Binding an antibody Fv to an XRE family transcriptional regulator

The target was an XRE family transcriptional regulator from Hyphomicrobiales: MTDLPSEDEVAGRAEYDWRPFGKLLRARLNDDGRGYRALAHVIGVTWTDLSRVTCGQAVAAHKVIAICDWMGISFRAFYIPPMNSDCCSESRVKRSAQISGGRR

The starting Fv, numbered sequentially along each chain, was: VH: QVQLQESGPGLVKPSETLSLTCTVSGGSISNAYSSWIRQPPGKGLEWIGYINPDRRTFYNPSLKSRVTISVDTAKNQFSLNLNSVTAADTAVYYCARASYLSYGGVDILNAISVWGQGTPVTVSS VL: DIVMTQSPLSLPVTPGEPASMSCRSSQSMDDDDGINIVDWYLQKPGQSPQLLIYLDSNRFSGVSDRFSGSGSGTNFTLKISRVEAEDVGVYYCMQRGRGTRTFGPGTKVDIK

Co-folded model of the target and the binder:
Amino acid sequence: MTDLPSEDEVAGRAEYDWRPFGKLLRARLNDDGRGYRALAHVIGVTWTDLSRVTCGQAVAAHKVIAICDWMGISFRAFYIPPMNSDCCSESRVKRSAQISGGRR
Amino acid sequence: QVQLQESGPGLVKPSETLSLTCTVSGGSISNAYSSWIRQPPGKGLEWIGYINPDRRTFYNPSLKSRVTISVDTAKNQFSLNLNSVTAADTAVYYCARASYLSYGGVDILNAISVWGQGTPVTVSS
Amino acid sequence: DIVMTQSPLSLPVTPGEPASMSCRSSQSMDDDDGINIVDWYLQKPGQSPQLLIYLDSNRFSGVSDRFSGSGSGTNFTLKISRVEAEDVGVYYCMQRGRGTRTFGPGTKVDIK
């Protein structure tokens, strides 16, 4: 009988960093000033989808893409690649706060 | 590095309009939120409002009926007008900039990260 | 409208010791069902405010790792692991509302 590694022993599975994604979405929604139901219509998702994501919960991939398109970011920004990639991981991207030179 | 400088009269008569201007150097007004905050003597900070890069304005509900924030892109300046002032409007007025900050490798968070030195305004007859 | 409270309003400290302060927002019963967002500012005597923590827990560039922020629901905490003399001033929390911003009344930190 071959033992498979447990969930916590399989390092480097592909993941999506839902909690930081949800914080970012909440910040963008609040900066708009409209209610979440109106914004859900604009984004092309349901109010329930926004509620789930802002609470750090997962939604389907096409909804992540629609939300990211509305925010003007790549849906890959919060992607955590599998263990065999050491650079540009979602975890590395989350390491520090900094003054942004981006969208100036 | 971005710097902000408030300018305007330090004394305003009651019932008149307080007008202040903030000059931005080292960065474009067109890609940040331009904010006004005030602090009455010996008291805490009070957010007045901001204007975003899309020219949308957001105001403190307690001041909304009297306040206007506007931009002059050509001069890289933004301004505050506060109508019908009273002694309660005596404060140090700060202009401030909420630029994008990185979060999760994405430059879209608007935290107030640059402040002017503040300009005192007294409302008195 | 969001109402922010801070506790304590005055916090005497001894250098080298930890300090902790809290911030509480009123919670709207409307569509709010997600993560509240708080930023923290320090105003040292005679200076303009400066950003310390944004988005609840992220230290701004150049801020000492002695500062940490955390929050849950409507309650948010700022901690200083070891107070230094230059930490004196008034600490403000600010909540990001729907299109608006609301400062708390501040916690004044002084050396005992």
């Amino acid at each position: 009988m071959t033992d498979l590694p447990s969930e916590d022993e399989v390092a480097g599975r592909a993941e999506y960093d839902w909690r930081p994604f949800g914080k970012l979405l909440r910040a963008r929604l609040n900066d708009d000033g409209r209610g979440y139901r109106a914004l859900a219509h604009v984004i092309g998702v349901t109010w329930t989808d926004l509620s789930r994501v802002t609470c750090g919960q997962a939604v389907a991939a096409h909804k992540v893409i629609a939300i990211c398109d509305w925010m003007g970011i790549s849906f890959r920004a919060f992607y955590i690649p599998p263990m065999n990639s050491d650079c540009c991981s979602e975890s590395r991207v989350k390491r520090s706060a900094q003054i942004s030179g981006g969208r100036r | 590095q971005v710097q902000l400088q408030e300018s305007g009269p330090g004394l305003v008569k009651p019932s008149e309009t307080l007008s202040l201007t903030c000059t931005v150097s080292g960065g474009s007004i067109s890609n940040a939120y331009s904010s006004w905050i005030r602090q009455p003597p010996g008291k805490g900070l009070e957010w007045i409002g901001y204007i975003n890069p899309d020219r949308r304005t957001f105001y403190n509900p307690s001041l909304k009926s009297r306040v206007t924030i506007s931009v002059d892109t050509a001069k890289n300046q933004f301004s505050l007008n506060l109508n019908s002032v009273t002694a309660a409007d005596t404060a140090v007025y700060y202009c401030a900039r909420a630029s994008y900050l990185s979060y999760g490798g994405v430059d879209i968070l608007n935290a107030i990260s640059v402040w002017g030195q503040g300009t005192p305004v007294t409302v008195s007859s | 409208d969001i109402v922010m409270t801070q506790s304590p309003l005055s916090l005497p400290v001894t250098p080298g010791e930890p300090a902790s302060m809290s911030c509480r927002s009123s919670q709207s019963m409307d569509d709010d069902d997600g993560i509240n967002i708080v930023d923290w500012y320090l105003q040292k005597p005679g200076q303009s405010p400066q950003l310390l923590i944004y988005l609840d827990s992220n230290r701004f560039s150049g801020v000492s790792d002695r500062f940490s922020g955390s929050g849950s629901g409507t309650n948010f905490t700022l901690k200083i692991s070891r107070v230094e003399a230059e930490d004196v001033g008034v600490y403000y929390c600010m909540q990001r509302g729907r299109g608006t911003r609301t400062f708390g009344p501040g916690t004044k930190v002084d050396i005992k």

All structures and binding effects described here were computed predictions, not experimental findings.

The first variant combined heavy R56T+L101V+I108L with light D31F. Heavy R56 had a salt bridge and a hydrogen bond to target D32, heavy I108 lay against target L24, light D31 grazed target Y36 and R37, and heavy L101 had no steady partner. This form of the binder was predicted to grip the target less tightly than the starting design, which remained the baseline. It could not be placed reliably, though losing the arginine's pairing with an acid was a plausible cost.

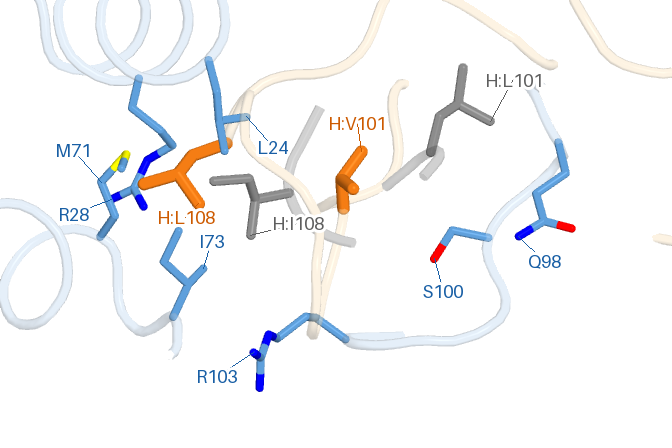
Heavy I108L+L101V overlaid on the baseline pose near target L24, R28 and I73, with old side chains gray, new ones orange and target residues blue. Only one of the repeated predictions is pictured each time, with dashes for its possible hydrogen bonds; the description keeps to bonds found in a majority of the models.

Next came heavy N31Y+R56N with light I35W+G99F. Heavy N31 was unengaged, heavy R56 held target D32, light I35 rested on target T54, and light G99 shared a main-chain hydrogen bond with target N30. These replacements were predicted to hinder binding. No dependable pose emerged; the missing positive charge or the bulk replacing glycine could have contributed.

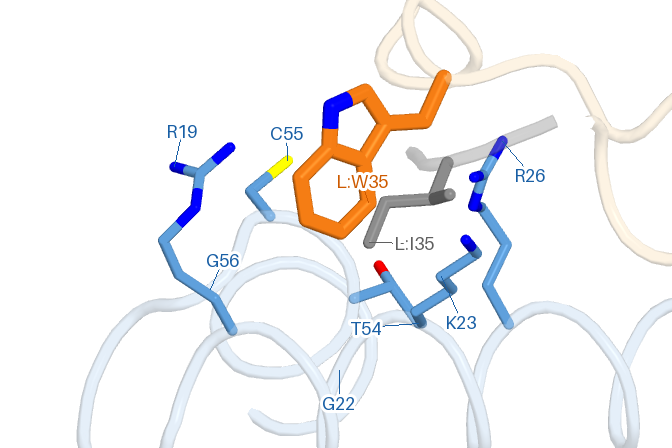
Light I35W beside target K23, R26, T54 and C55.

Heavy N110D altered a CDR-H3 residue that just brushed target D31. Predicted binding went down. The pose was uncertain, but this replacement stood alone, and repulsion between the new carboxylate and target D31 was the simplest reading.

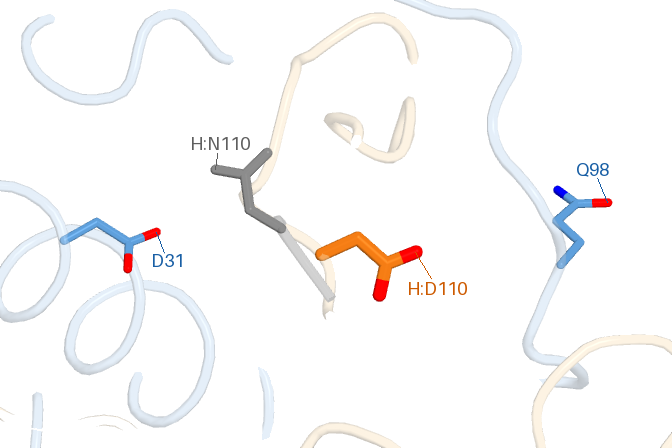
Heavy N110D superimposed on the baseline pose, with target D31 and Q98.

Heavy N31Y+L101F+G105D was tried with light G97N. Of the old residues, only light G97 approached the target, marginally, at N30. With these changes the complex was expected to form less readily. No reliable arrangement was found, and the sparse original contacts did not explain the loss.

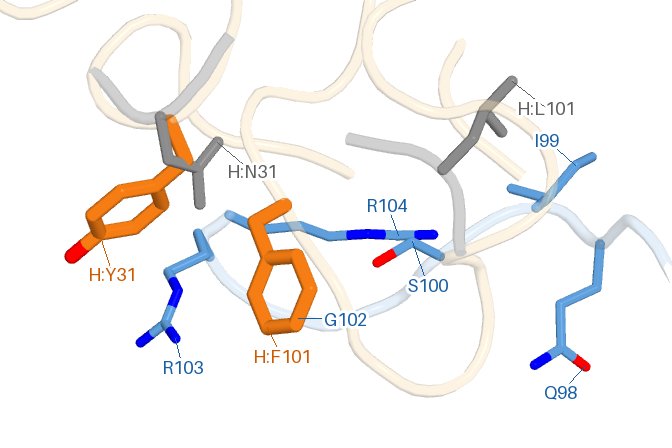
Heavy N31Y+L101F laid onto the baseline pose near target Q98, I99 and R103.

Heavy N31L and light S61R replaced small polar residues, neither in steady contact with the target. Following these replacements, the modelled complex showed impaired binding. Its geometry was unsettled, and the contacts offered no reason.

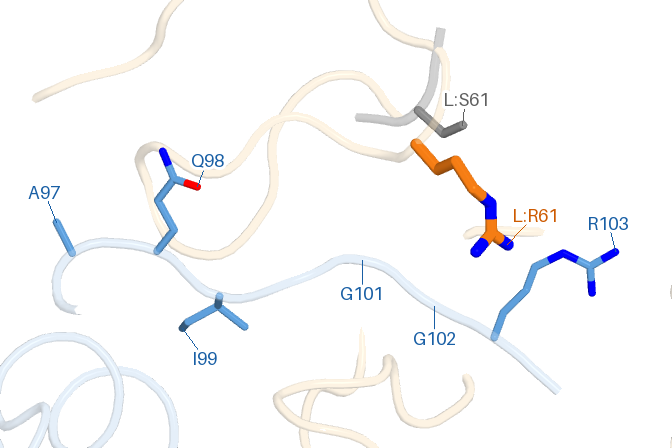
Light S61R with target A97, Q98, I99 and R103.

Heavy L101W and light D32W+Y54F+G97H followed. Light G97 grazed target N30, while the others, including framework residue light Y54, had no lasting partners. This form was predicted to hold the target less tightly. Large rings may have disturbed the loops, but without a trustworthy pose that remained a guess.

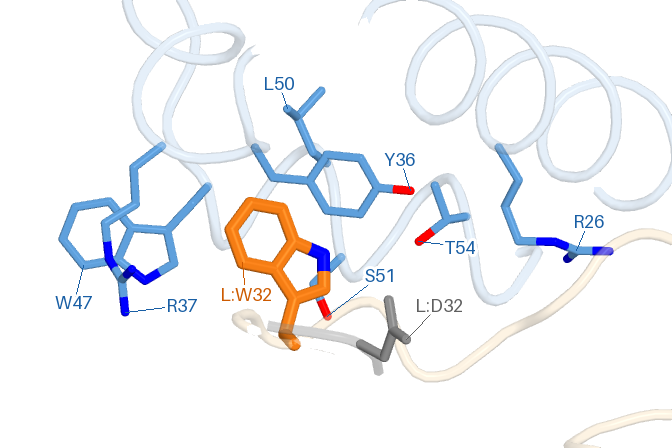
Light D32W near target Y36, R37, W47 and S51.

Still on the starting baseline, heavy L101Y was paired with light I35F. The leucine had no steady contact, and the isoleucine lay against target T54. For this binder, the pair hindered predicted binding. The model gave no firm placement, and the effects of the two replacements could not be separated.

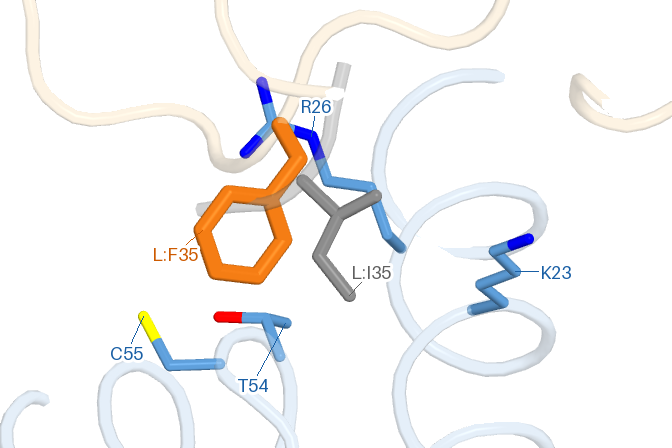
Light I35F overlaid on the baseline pose beside target K23, R26, T54 and C55.

Heavy S102P+D107P was combined with light I35F+S57D. Heavy S102 had skimmed target Q98, heavy D107 was unengaged, light I35 touched target T54, and light S57 just reached target K23. Predicted binding went up, and this variant became the baseline. In a shifted pose, light F35 lay across target R19, G22, K23, T54, C55 and G56, with backbone hydrogen bonds to target R26 and T54. The prolines and light D57 made no steady contacts. A flat ring seemed suited to this patch of small residues and long aliphatic stems, yet the same ring had accompanied a loss alongside heavy L101Y. Any benefit probably depended on context, perhaps a CDR-H3 stiffened by proline.

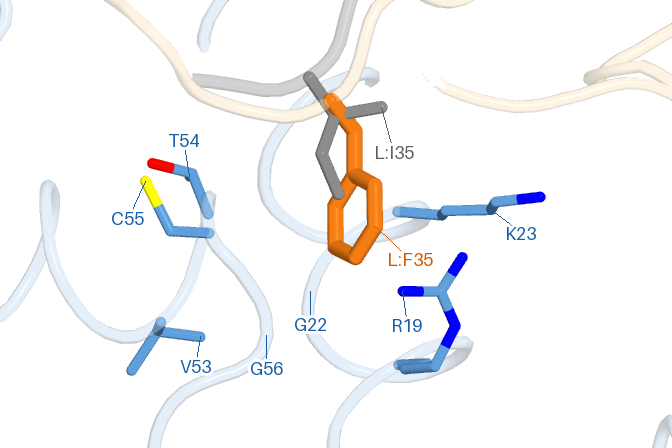
Light I35F among target R19, G22, K23, T54, C55 and G56.

The next variant carried heavy Y33K+Y103D and light F35E+R98I. Heavy Y33 had touched and hydrogen-bonded to target D31, heavy Y103 leaned on target P20 and F78, light F35 covered the patch around target T54, and light R98 met target G33 and Y36. This complex was expected to form less readily, so the baseline stayed. The pose moved, but heavy K33 and light I98 kept their predecessors' partners. Heavy D103 disengaged, heavy I108 left target L24, and light E35 traded the ring's packing for a salt bridge to target R19. That charge pair apparently could not repay the lost nonpolar contact.

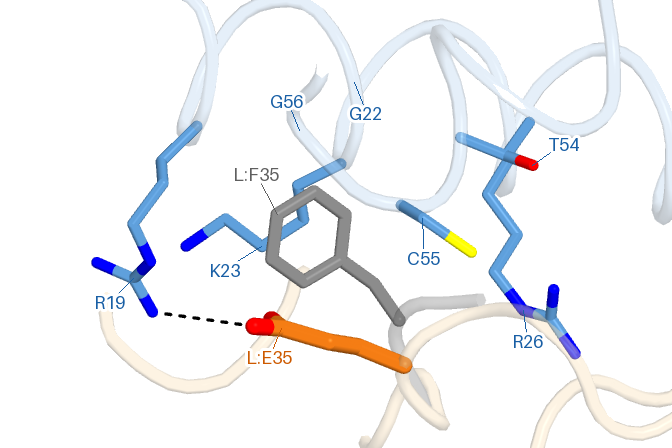
Light F35E with target R19, K23, R26 and T54.

Heavy G104R put a long basic side chain where glycine had only grazed target R95 and S96. Following this replacement, the complex showed improved predicted binding, and it became the baseline. The arginine formed a salt bridge with target D17 and lay against target F78. It likely helped by offering both a charged tip to the acid and a packing surface to the ring.

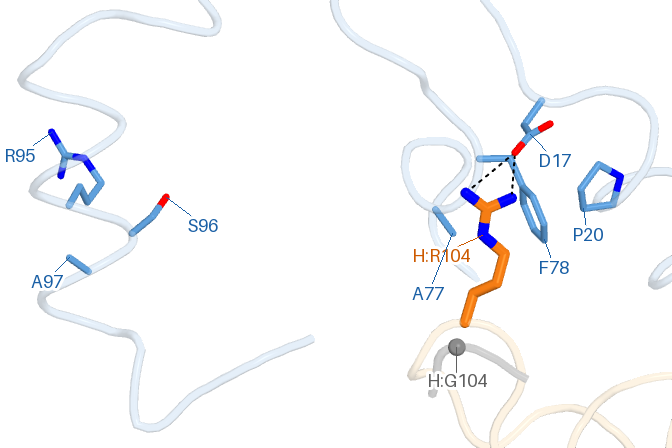
Heavy G104R near target D17, F78, R95 and S96.

Heavy N31S+I108V shortened an unengaged asparagine and an isoleucine nestled among target L24, R28, M71 and I73. This form was predicted to grip about as tightly, and was not carried forward. The valine retained target L24 and I73 and made a backbone hydrogen bond with target R28, while heavy V106 picked up target I73. These contacts may have offset the missing methyl group.

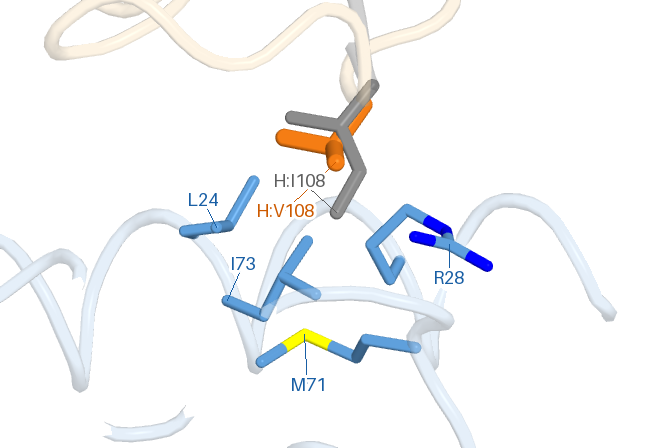
Heavy I108V among target L24, R28, M71 and I73.

Heavy A98Q and light N58F changed two residues without steady target contacts. Together they were predicted to help binding, and both entered the baseline. Heavy Q98 hydrogen-bonded to target D31, and light F58 settled on target P20. As the pose shifted, heavy R56 gained a hydrogen bond to the target D32 backbone, heavy Y103 exchanged target L24 for D17, and heavy R104 let go of target D17 and F78. An amide beside an acid and a ring against proline both made chemical sense, but neither could be credited alone.

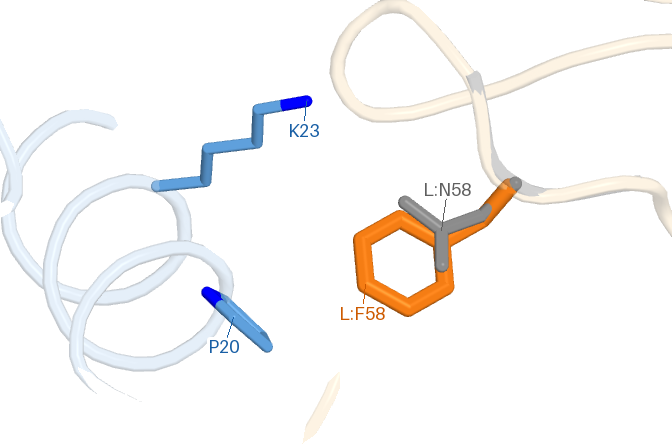
Light N58F beside target P20 and K23, with the previous binder laid onto the new pose.

Heavy F58I was then joined with light G99Y. Heavy F58 had covered target D32 and G33, and light G99 had its main-chain hydrogen bond to target N30. With these replacements the complex was expected to form less readily, and the baseline was kept. Heavy I58 lost steady contact, while light Y99 touched target G33 but gave up the hydrogen bond. Either loss could have accounted for the result.

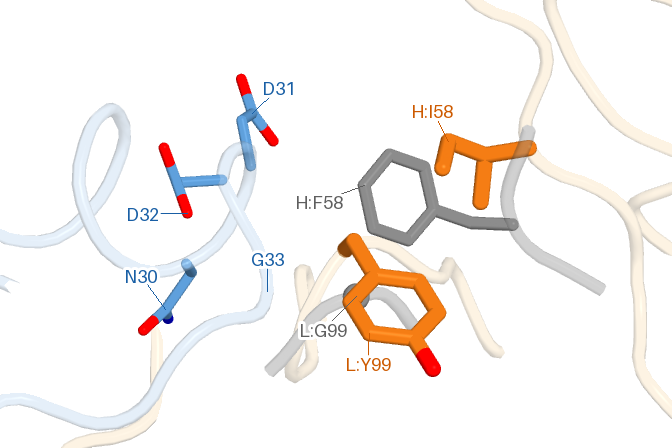
Light G99Y and heavy F58I around target N30, D31, D32 and G33.

Heavy R104N came with light L55Y. The arginine by now hydrogen-bonded to the backbone of target Y79, and the leucine scarcely reached target K23 and A27. This form was predicted to hold the target about as tightly, leaving the baseline unchanged. Light Y55 lay against target K23, L24 and A27, with a backbone hydrogen bond to that lysine, which light F58 also reached. Heavy N104 disengaged, heavy Y50 lost its hydrogen bond to target D31, and heavy R56 no longer sat near the like charge of target R34. Gains and losses probably cancelled.

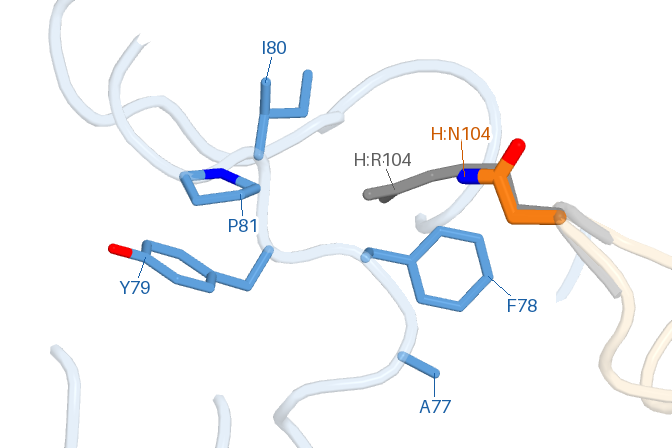
Heavy R104N near target F78, Y79 and I80.

The best design, predicted to bind far better than the start, carried heavy A98Q+S102P+G104R+D107P and light I35F+S57D+N58F: VH: QVQLQESGPGLVKPSETLSLTCTVSGGSISNAYSSWIRQPPGKGLEWIGYINPDRRTFYNPSLKSRVTISVDTAKNQFSLNLNSVTAADTAVYYCARQSYLPYRGVPILNAISVWGQGTPVTVSS VL: DIVMTQSPLSLPVTPGEPASMSCRSSQSMDDDDGFNIVDWYLQKPGQSPQLLIYLDDFRFSGVSDRFSGSGSGTNFTLKISRVEAEDVGVYYCMQRGRGTRTFGPGTKVDIK

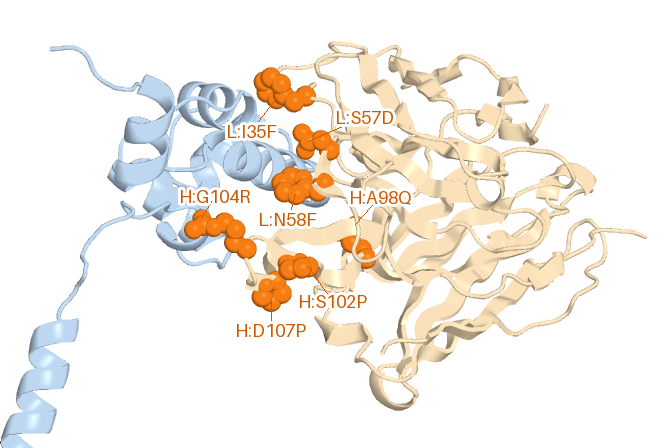
The whole final complex, with the target pale blue, the binder pale orange and side chains that differ from the start as orange spheres.

Overall, the predictions favored a binder that met the target's N30 to G33 stretch with hydrogen bonds, rings and positive charge. Heavy R56 and light R101 paired with target D32 and D31 respectively, heavy Y50 and Q98 hydrogen-bonded to target D31, heavy Y33 and F58 supplied aromatic packing, and light R96 and G99 made backbone hydrogen bonds with target N30. Along the basic target helix bearing R19, K23 and R26, the favored design placed acids at light 56 and 57, flanked by phenylalanines at light 35, against target T54 and C55, and light 58, against target P20. Around target L24, I73 and F78, it used an aromatic at heavy 103 and aliphatic residues at heavy 108 and 109, with valine tolerated at 108. Arginine at heavy 104 helped predicted binding when introduced, though it was later replaceable alongside light L55Y.

The predictions argued most directly against an acid at heavy 110. Less certainly, since the replacements came in groups, they disfavored acids in place of the rings at light 35 and heavy 103, removing heavy R56 or F58, and putting bulky side chains at light 99.